The target is the addiction module toxin RelE.

Target sequence: MRVIAKKTLRQFWERFPDAEDALKSWHAETEAAAWQTPAEVKAQFHSASIVKDSRVVFNICGNKYRLVVKISYKNGIVLIRFVGTHKEYDAVDVEVV

Starting nanobody, numbered sequentially along the chain: QVQLQESGGGLVQAGGSLRLSCAASGSISNFEFMGWYRQAPGKEREFVAAILADGDTDYRDSVKGRFTISRDNAKNTVYLQMNSLKPEDTAVYYCAAATDKDDELKFYWGQGTQVTVSS

This is the structural model for those sequences.
């Protein structure tokens, strides 16, 4: 998959350094992946939540951080929509972010 | 309806340069990203480069350092500067734009422009 944009992850871990290794690992696994369905995402990331057909919520550093993406399975794209603390995520409407 | 039109393709010798242009029918700041894909004969279409609404860029590893994506919002146009071209870069190059609409990432495609790199 092609992750867009890597800068968003870097800007976040510059604010929250304990997220750096987990986000780099997530990025490397996602770039290497060839997901064609939400079920394949869930099989690789068991704690991920599928929100509608194209949105996925990942847990980063356990429950500490949330990463929300939109996925185009046809085009092999993972677009980062939100990364933040659990508290910030609770204030977000994940279906529209 | 979004329309994308590529130009600037052609025949070039290895080591040469080309600049591709993609003109959009709407404001390019309205897209989540714009970018370039390419497809060589008998191969799947592959990602080349993207520029996001915030100006951040992303590149396929094999073109990084050789290709540069940029935009001109006043001309509603995205460019791909291709330097140090190799025969392996020979493909039809497609402009792509993506919007966040409903529950999906919507892609729009140009018709393509041929790039041929001779050895």
């Amino acid at each position: 998959m092609r992750v867009i944009a890597k800068k968003t992850l870097r800007q976040f871990w510059e604010r929250f350094p304990d997220a750096e290794d987990a986000l780099k690992s997530w990025h490397a696994e996602t770039e290497a992946a060839a997901w064609q369905t939400p079920a394949e995402v869930k099989a690789q990331f068991h704690s991920a939540s599928i929100v509608k057909d194209s949105r996925v919520v990942f847990n980063i550093c356990g429950n500490k951080y949330r990463l929300v993406v939109k996925i185009s399975y046809k085009n092999g794209i993972v677009l980062i929509r939100f990364v933040g603390t659990h508290k910030e995520y609770d204030a977000v409407d994940v279906e529209v972010v | 309806q979004v329309q994308l039109q590529e130009s600037g393709g052609g025949l070039v010798q290895a080591g040469g340069s080309l600049r591709l242009s993609c003109a959009a029918s709407g404001s390019i700041s309205n897209f989540e990203f714009m970018g370039w894909y390419r497809q060589a004969p008998g191969k799947e279409r592959e990602f080349v480069a993207a520029i996001l609404a915030d100006g951040d860029t992303d590149y396929r590893d094999s073109v990084k350092g050789r290709f540069t994506i940029s935009r001109d919002n006043a001309k509603n146009t995205v460019y791909l500067q291709m330097n140090s071209l190799k025969p392996e870069d020979t493909a039809v190059y497609y402009c792509a734009a993506a919007t966040d609409k409903d529950d999906e990432l919507k892609f729009y495609w140009g018709q393509g422009t041929q790039v041929t790199v001779s050895s």

All structures and changes in binding described here are computational predictions, not laboratory measurements.

## Step 1: D103Y

Asp103, in the binder's CDR3, forms a salt bridge with RelE Lys52 and a backbone hydrogen bond to Ser54. Relative to the starting design, D103Y is predicted to bind about the same and is not retained. The tyrosine keeps the hydrogen bond and lies against target Lys52 and Glu95, which may compensate for the lost charge pair.

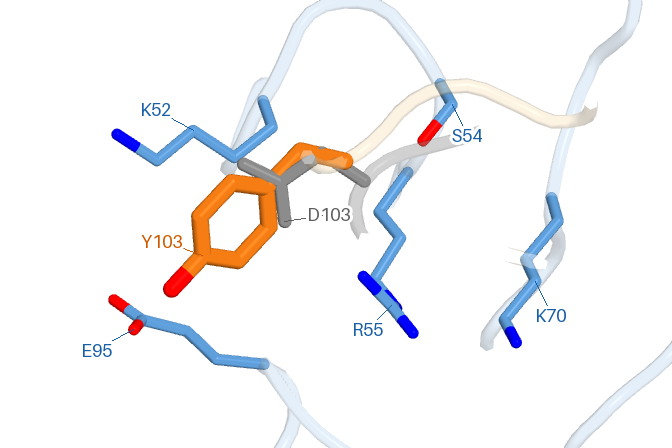
D103Y near RelE Lys52, Ser54 and Glu95, with the old side chain gray, the new one orange and target residues blue. Dashes in these pictures mark polar contacts in a single prediction; only those that persist from model to model count as bonds in the text.

## Step 2: D103G

D103G removes the same side chain from its place against target Lys52. Predicted affinity is roughly maintained, and the starting design remains the incumbent. Glycine only grazes RelE Asp53, Ser54 and Lys70, suggesting that the aspartate's contacts contribute little in this background.

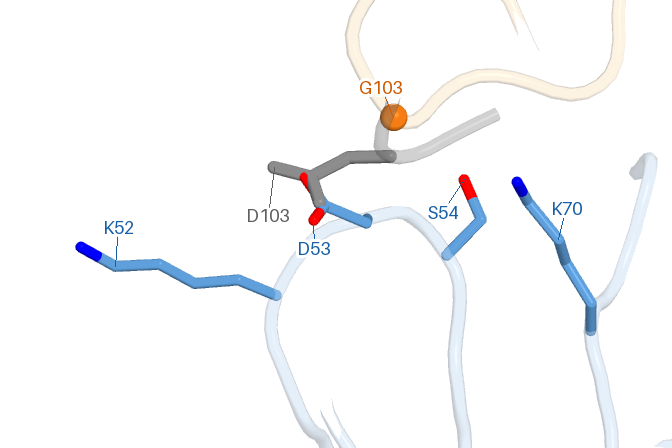
D103G beside RelE Lys52, Asp53, Ser54 and Lys70.

## Step 3: L52M/D100E/D103Y/E104R

In CDR2, Leu52 rests on target Ile4. In CDR3, Asp100 pairs with target Arg55, Lys70 and Arg81, Asp103 pairs with Lys52, and Glu104 hardly reaches RelE. Following the four substitutions, the modelled complex is more stable, and the variant becomes the incumbent.

Met52 spans target Ile4 and Leu79, Glu100 keeps the bridges to Arg55 and Lys70 but not Arg81, and Tyr103 lies against Lys52. Arg104 gains a salt bridge to RelE Asp53, and binder Glu32 gains one to Lys70. Placing a base beside the target's aspartate is a plausible source of the gain, although its effect is not isolated.

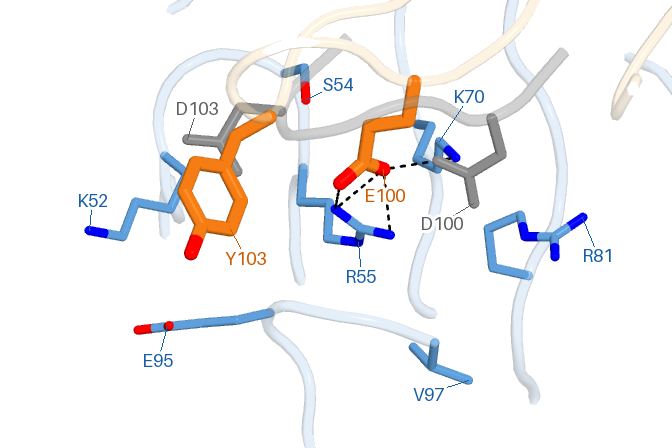
D103Y and D100E among RelE Lys52, Ser54, Arg55, Lys70 and Arg81.

## Step 4: S29F

Ser29, in CDR1, has no persistent contact with the target. For S29F, the predicted outcome is a gain of affinity, and the substitution is carried forward. Phenylalanine makes no persistent contact either, although binder Glu32 regains contact with RelE Leu79. An effect on loop shape is possible, but the contacts do not establish a cause.

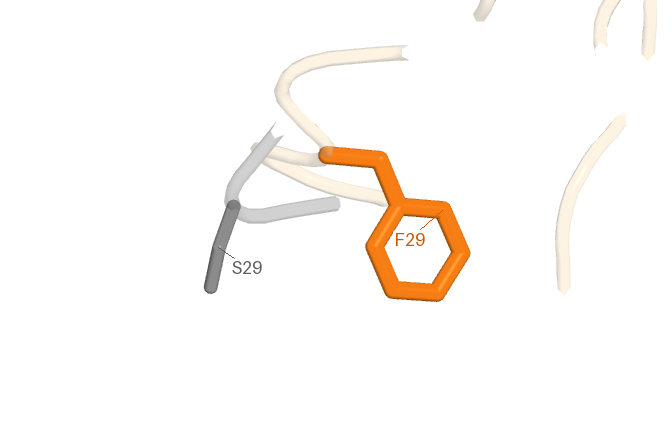
S29F, with no target residue close enough to be drawn.

## Step 5: E32W/F33V/Y103E/L105V

In CDR1, Glu32 bridges target Lys70 and Arg81 while Phe33 touches Ile4. In CDR3, Tyr103 meets target Lys52 and Ser54, and Leu105 lies against Lys70, Ser72 and Leu79. Together, the substitutions are expected to lower affinity sharply, and the incumbent stands. No reliable binding geometry emerges. Lost charge pairing and smaller hydrophobic side chains could both contribute.

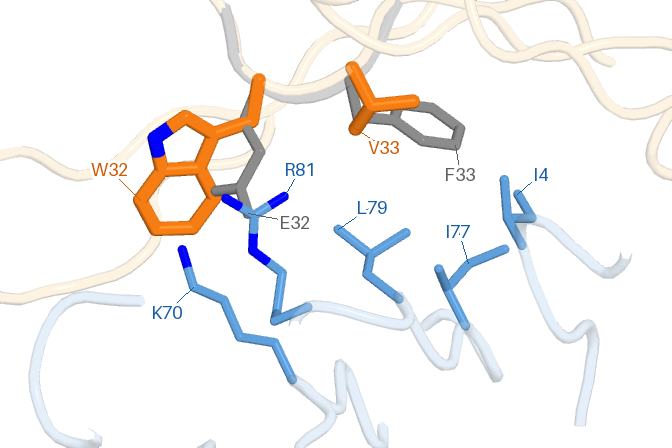
E32W and F33V superimposed on the incumbent's pose, near RelE Ile4, Lys70, Leu79 and Arg81.

## Step 6: M52L/Y103G/F107L

Binder Met52 covers RelE Ile4 and Leu79, Tyr103 leans on Lys52, and Phe107 in CDR3 sits against Ser72, Asn75 and Ile77. Relative to the incumbent, the variant is predicted to bind far worse and is discarded.

Leu52 exchanges target Leu79 for Ala5, Gly103 keeps only the backbone bond to Ser54, and Leu107 loses Ser72. Thinner packing at several sites may explain the decline. Because glycine at 103 is tolerated in step 2, it is unlikely to be the sole cause.

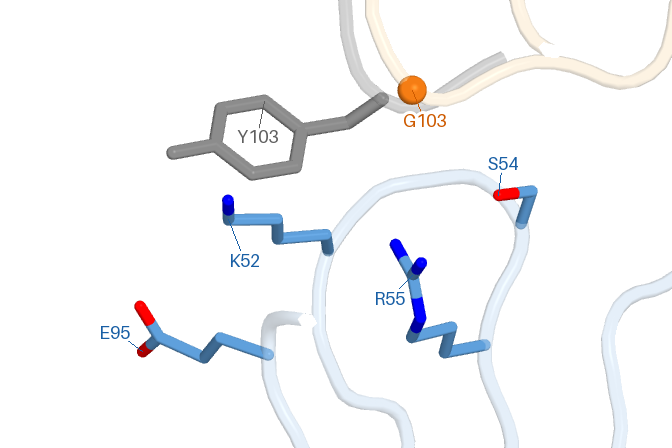
Y103G near RelE Lys52, Ser54, Arg55 and Glu95.

## Step 7: D58S

Asp58, in CDR2, forms a salt bridge with target Arg2 and touches Ile4. Following D58S, computed affinity stays close to that of the incumbent, which is kept. Serine preserves the Ile4 contact without the bridge, so this charge pair appears dispensable, perhaps because water competes well for both charges.

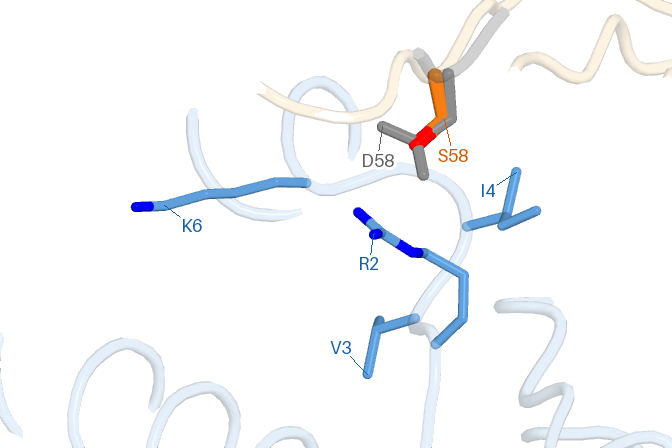
D58S beside RelE Arg2, Val3, Ile4 and Lys6.

## Step 8: F33L/D54G/D56G

Binder Phe33 rests on target Ile4. In CDR2, Asp54 has no lasting contact, whereas Asp56 touches RelE Ala5 and hydrogen-bonds to Thr8. Following these substitutions, the complex is predicted to be more stable, and all three enter the incumbent.

Leu33 reaches both Ile4 and Leu79 of the target, while Met52 releases Leu79. Gly54 remains out of steady contact, and Gly56 only brushes RelE Ala5. Leucine may fit the hydrophobic strand surface better, or the glycines may let CDR2 relax; the step cannot separate these explanations.

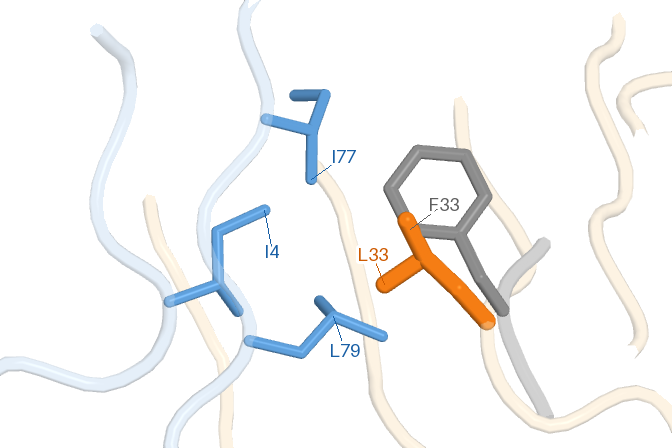
F33L against RelE Ile4, Ile77 and Leu79.

## Step 9: Y103R

Binder Tyr103 lies along target Lys52, with its backbone bonded to Ser54. The prediction for Y103R is a loss of affinity, so tyrosine stays. Arginine pairs with RelE Asp53, but binder Arg104 loses its own bridge to that residue, and the Ser54 bond disappears. The new positive charge also sits near target Lys52, so the substitution probably adds repulsion while merely relocating a salt bridge.

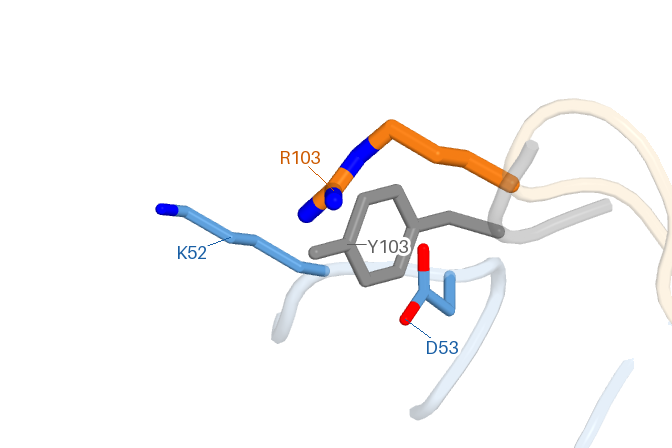
Y103R beside RelE Lys52 and Asp53.

## Step 10: E32W

Binder Glu32 fits against RelE Lys70, Leu79 and Arg81, forming salt bridges with both basic residues. E32W alone is expected to lower affinity greatly and is not adopted. The variant cannot be placed on the target with confidence. A bulky, neutral indole presumably suits this basic patch poorly, and this substitution could by itself account for step 5.

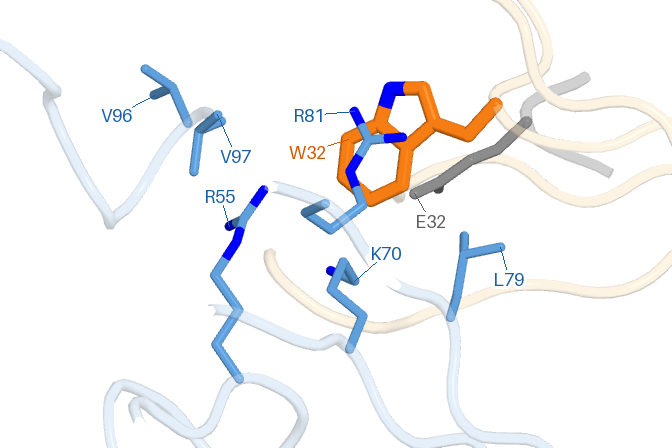
E32W near RelE Arg55, Lys70, Leu79 and Arg81.

## Step 11: E32R/M52V/Y103I/L105M

Here Glu32, the partner of target Lys70 and Arg81, changes along with three packing residues: Met52 on RelE Ile4, Tyr103 on Lys52, and Leu105 on Ser72 and Leu79. The variant is predicted to bind far worse than the incumbent and is set aside. Its placement is too uncertain to assign contacts. Arginine at 32 would face two like charges, a likely penalty to which the other substitutions may add.

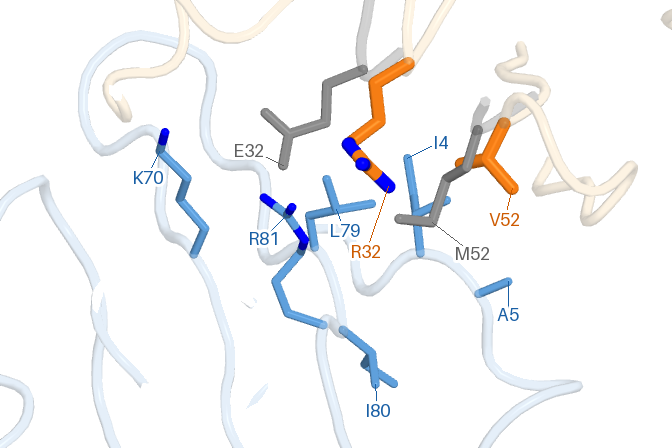
E32R and M52V near RelE Ile4, Lys70, Leu79 and Arg81.

## Step 12: D58F/Y103W/R104Q/F107L

Binder Asp58 and Arg104 pair with target Arg2 and Asp53, respectively, while Tyr103 contacts Lys52 and Phe107 contacts Asn75 and Ile77. With the incumbent as reference, modelled affinity decreases steeply, and the variant is dropped. No dependable complex is obtained. Neither phenylalanine nor glutamine can sustain a salt bridge, but since the bridge from position 58 is dispensable in step 7, added bulk or the CDR3 changes are likelier causes.

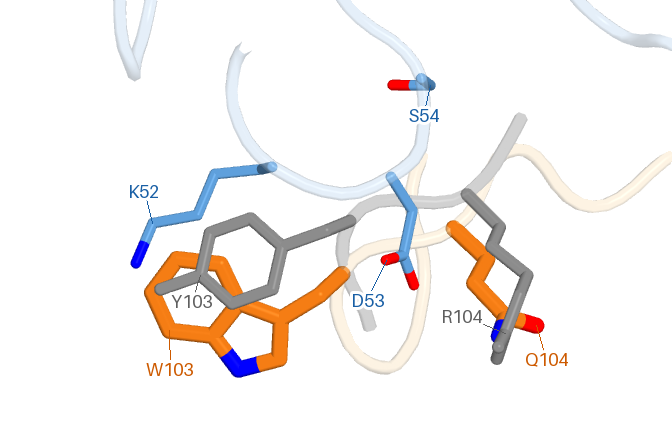
Y103W and R104Q overlaid on the incumbent's pose, beside RelE Lys52, Asp53 and Ser54.

## Step 13: Y59L/L105F/F107Y

Tyr59 in CDR2 only skims target Arg2, whereas binder Leu105 covers Ser72 and Leu79, and Phe107 covers Asn75 and Ile77. Following the substitutions, the computed complex is much less stable, and the incumbent is unchanged.

Leu59 remains peripheral. Phe105 retains only RelE Ser72, Tyr107 trades Ile77 for Ser72, and binder Leu33 loses Leu79. The larger side chains seem to disturb coverage of the target's hydrophobic patch. Binder Arg60 also approaches target Arg2, which may add repulsion.

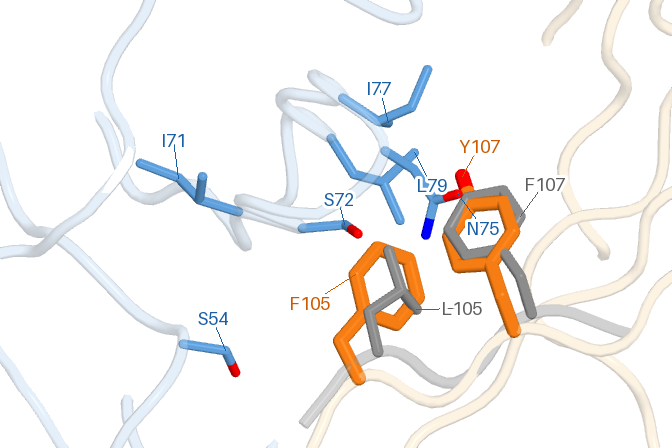
L105F and F107Y near RelE Ser72, Asn75, Ile77 and Leu79.

## Step 14: D58G/Y59G/E100A/F107I

Binder Asp58 engages RelE Arg2 and Ile4, with Tyr59 at the margin. Glu100 bridges target Arg55 and Lys70, and Phe107 rests on Asn75 and Ile77. The predicted outcome is a large loss of affinity, and nothing is carried forward. The binding mode is unresolved. Alanine leaves the basic patch with less compensating charge, isoleucine removes an aromatic face, and the glycines may loosen the backbone; any of these could matter.

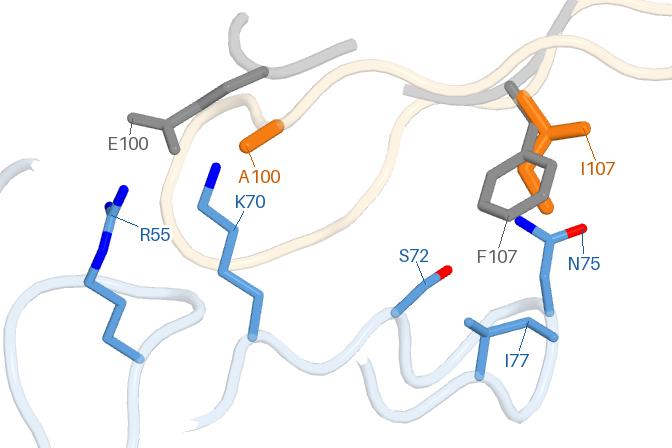
F107I and E100A mapped onto the incumbent's pose, with RelE Arg55, Lys70, Asn75 and Ile77.

## Step 15: L33S/G56L/T57F/R104Y

Binder Leu33 spans target Ile4 and Leu79, Gly56 and Thr57 in CDR2 lightly touch Ala5, and Arg104 pairs with Asp53. This combination is expected to lower affinity substantially and is not kept.

Ser33 retains RelE Leu79 but loses Ile4, and Tyr104 touches Asp53 without a charge pair. Leu56 reaches target Thr8 and Phe57 grazes Lys7, while binder Asp58 shifts from Arg2 and Ile4 to Ala5. New contacts, including binder Tyr37 on target Ile77 and Ala50 on Ile4, apparently cannot offset the lost packing and charge complementarity.

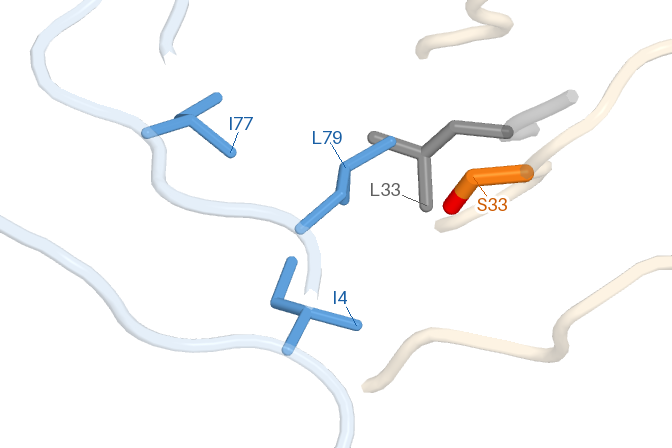
L33S beside RelE Ile4, Ile77 and Leu79.

## Step 16: E32W/L33F/D58I

In the incumbent, Glu32 pairs with target Lys70 and Arg81, Leu33 covers Ile4 and Leu79, and Asp58 pairs with Arg2. The variant is predicted to bind far worse and is discarded. It has no well-defined position on RelE. Given step 10, E32W is probably sufficient to explain this, and the accompanying hydrophobic substitutions do not rescue it.

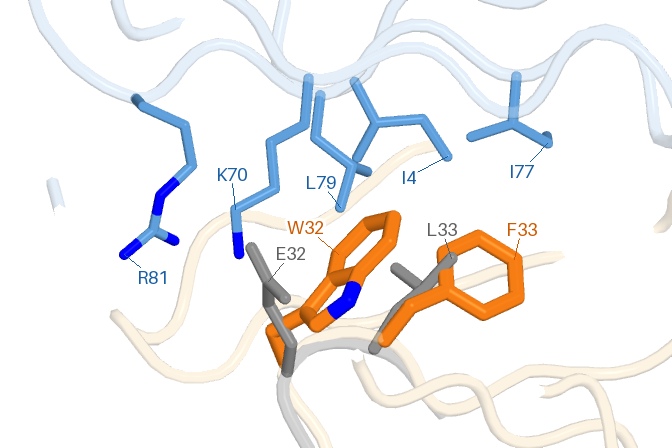
E32W and L33F placed on the incumbent's pose, near RelE Ile4, Lys70, Leu79 and Arg81.

## Step 17: E32D/L33F/Y103G/F107L

Besides forming its salt bridges, binder Glu32 lies against target Lys70, Leu79 and Arg81. Leu33 contacts RelE Ile4 and Leu79, Tyr103 contacts Lys52 and Ser54, and Phe107 contacts Asn75 and Ile77. Following the substitutions, predicted affinity falls far below that of the incumbent, which is retained.

The shorter Asp32 keeps both bridges but loses the packing, and Gly103 gives up target Lys52 and the Ser54 bond. Phe33 and Leu107 keep their predecessors' partners, while binder Asp58 loses its bridge to Arg2. Reach may therefore matter alongside charge at position 32, although the other substitutions confound this reading.

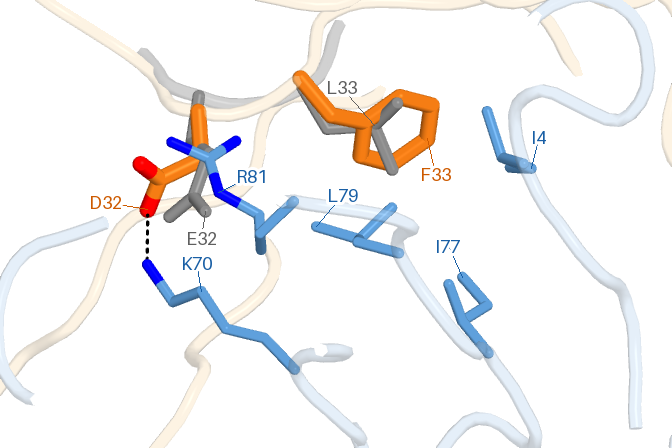
E32D and L33F among RelE Ile4, Lys70, Ile77, Leu79 and Arg81.

## The resulting design

The best design combines steps 3, 4 and 8 as S29F/F33L/L52M/D54G/D56G/D100E/D103Y/E104R. It has a confidently modelled interface and is predicted to bind far better than the starting nanobody.

Final sequence: QVQLQESGGGLVQAGGSLRLSCAASGSIFNFELMGWYRQAPGKEREFVAAIMAGGGTDYRDSVKGRFTISRDNAKNTVYLQMNSLKPEDTAVYYCAAATEKDYRLKFYWGQGTQVTVSS

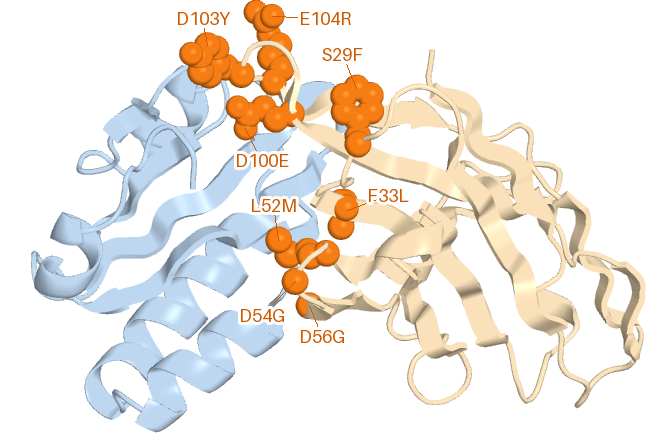
The final complex, with RelE pale blue, the binder pale orange and side chains that differ from the start as orange spheres.

The predictions favor a binder that presents acids to RelE's basic patch of Arg55, Lys70 and Arg81. Glutamate at binder position 32 has the strongest support, with another acid at 100. A positive side chain at 104 complements target Asp53, although that evidence comes from combined substitutions.

They also favor close hydrophobic coverage of target Ile4, Ile77 and Leu79, supplied by binder Leu33, framework Phe47, Met52, Leu105 and Phe107. Every variant that alters 105 or 107 is predicted to bind far worse, though neither position is changed alone. Binder Phe29 helps without steady contact, and glycines at 54 and 56 accompany a predicted gain. The salt bridges originally made by binder positions 58 and 103 appear optional.

The clearest choices to avoid are tryptophan at 32 and arginine at 103. Less directly, the predictions argue against reversing or shortening the acid at 32, removing the acid at 100, and placing a small polar residue at 33.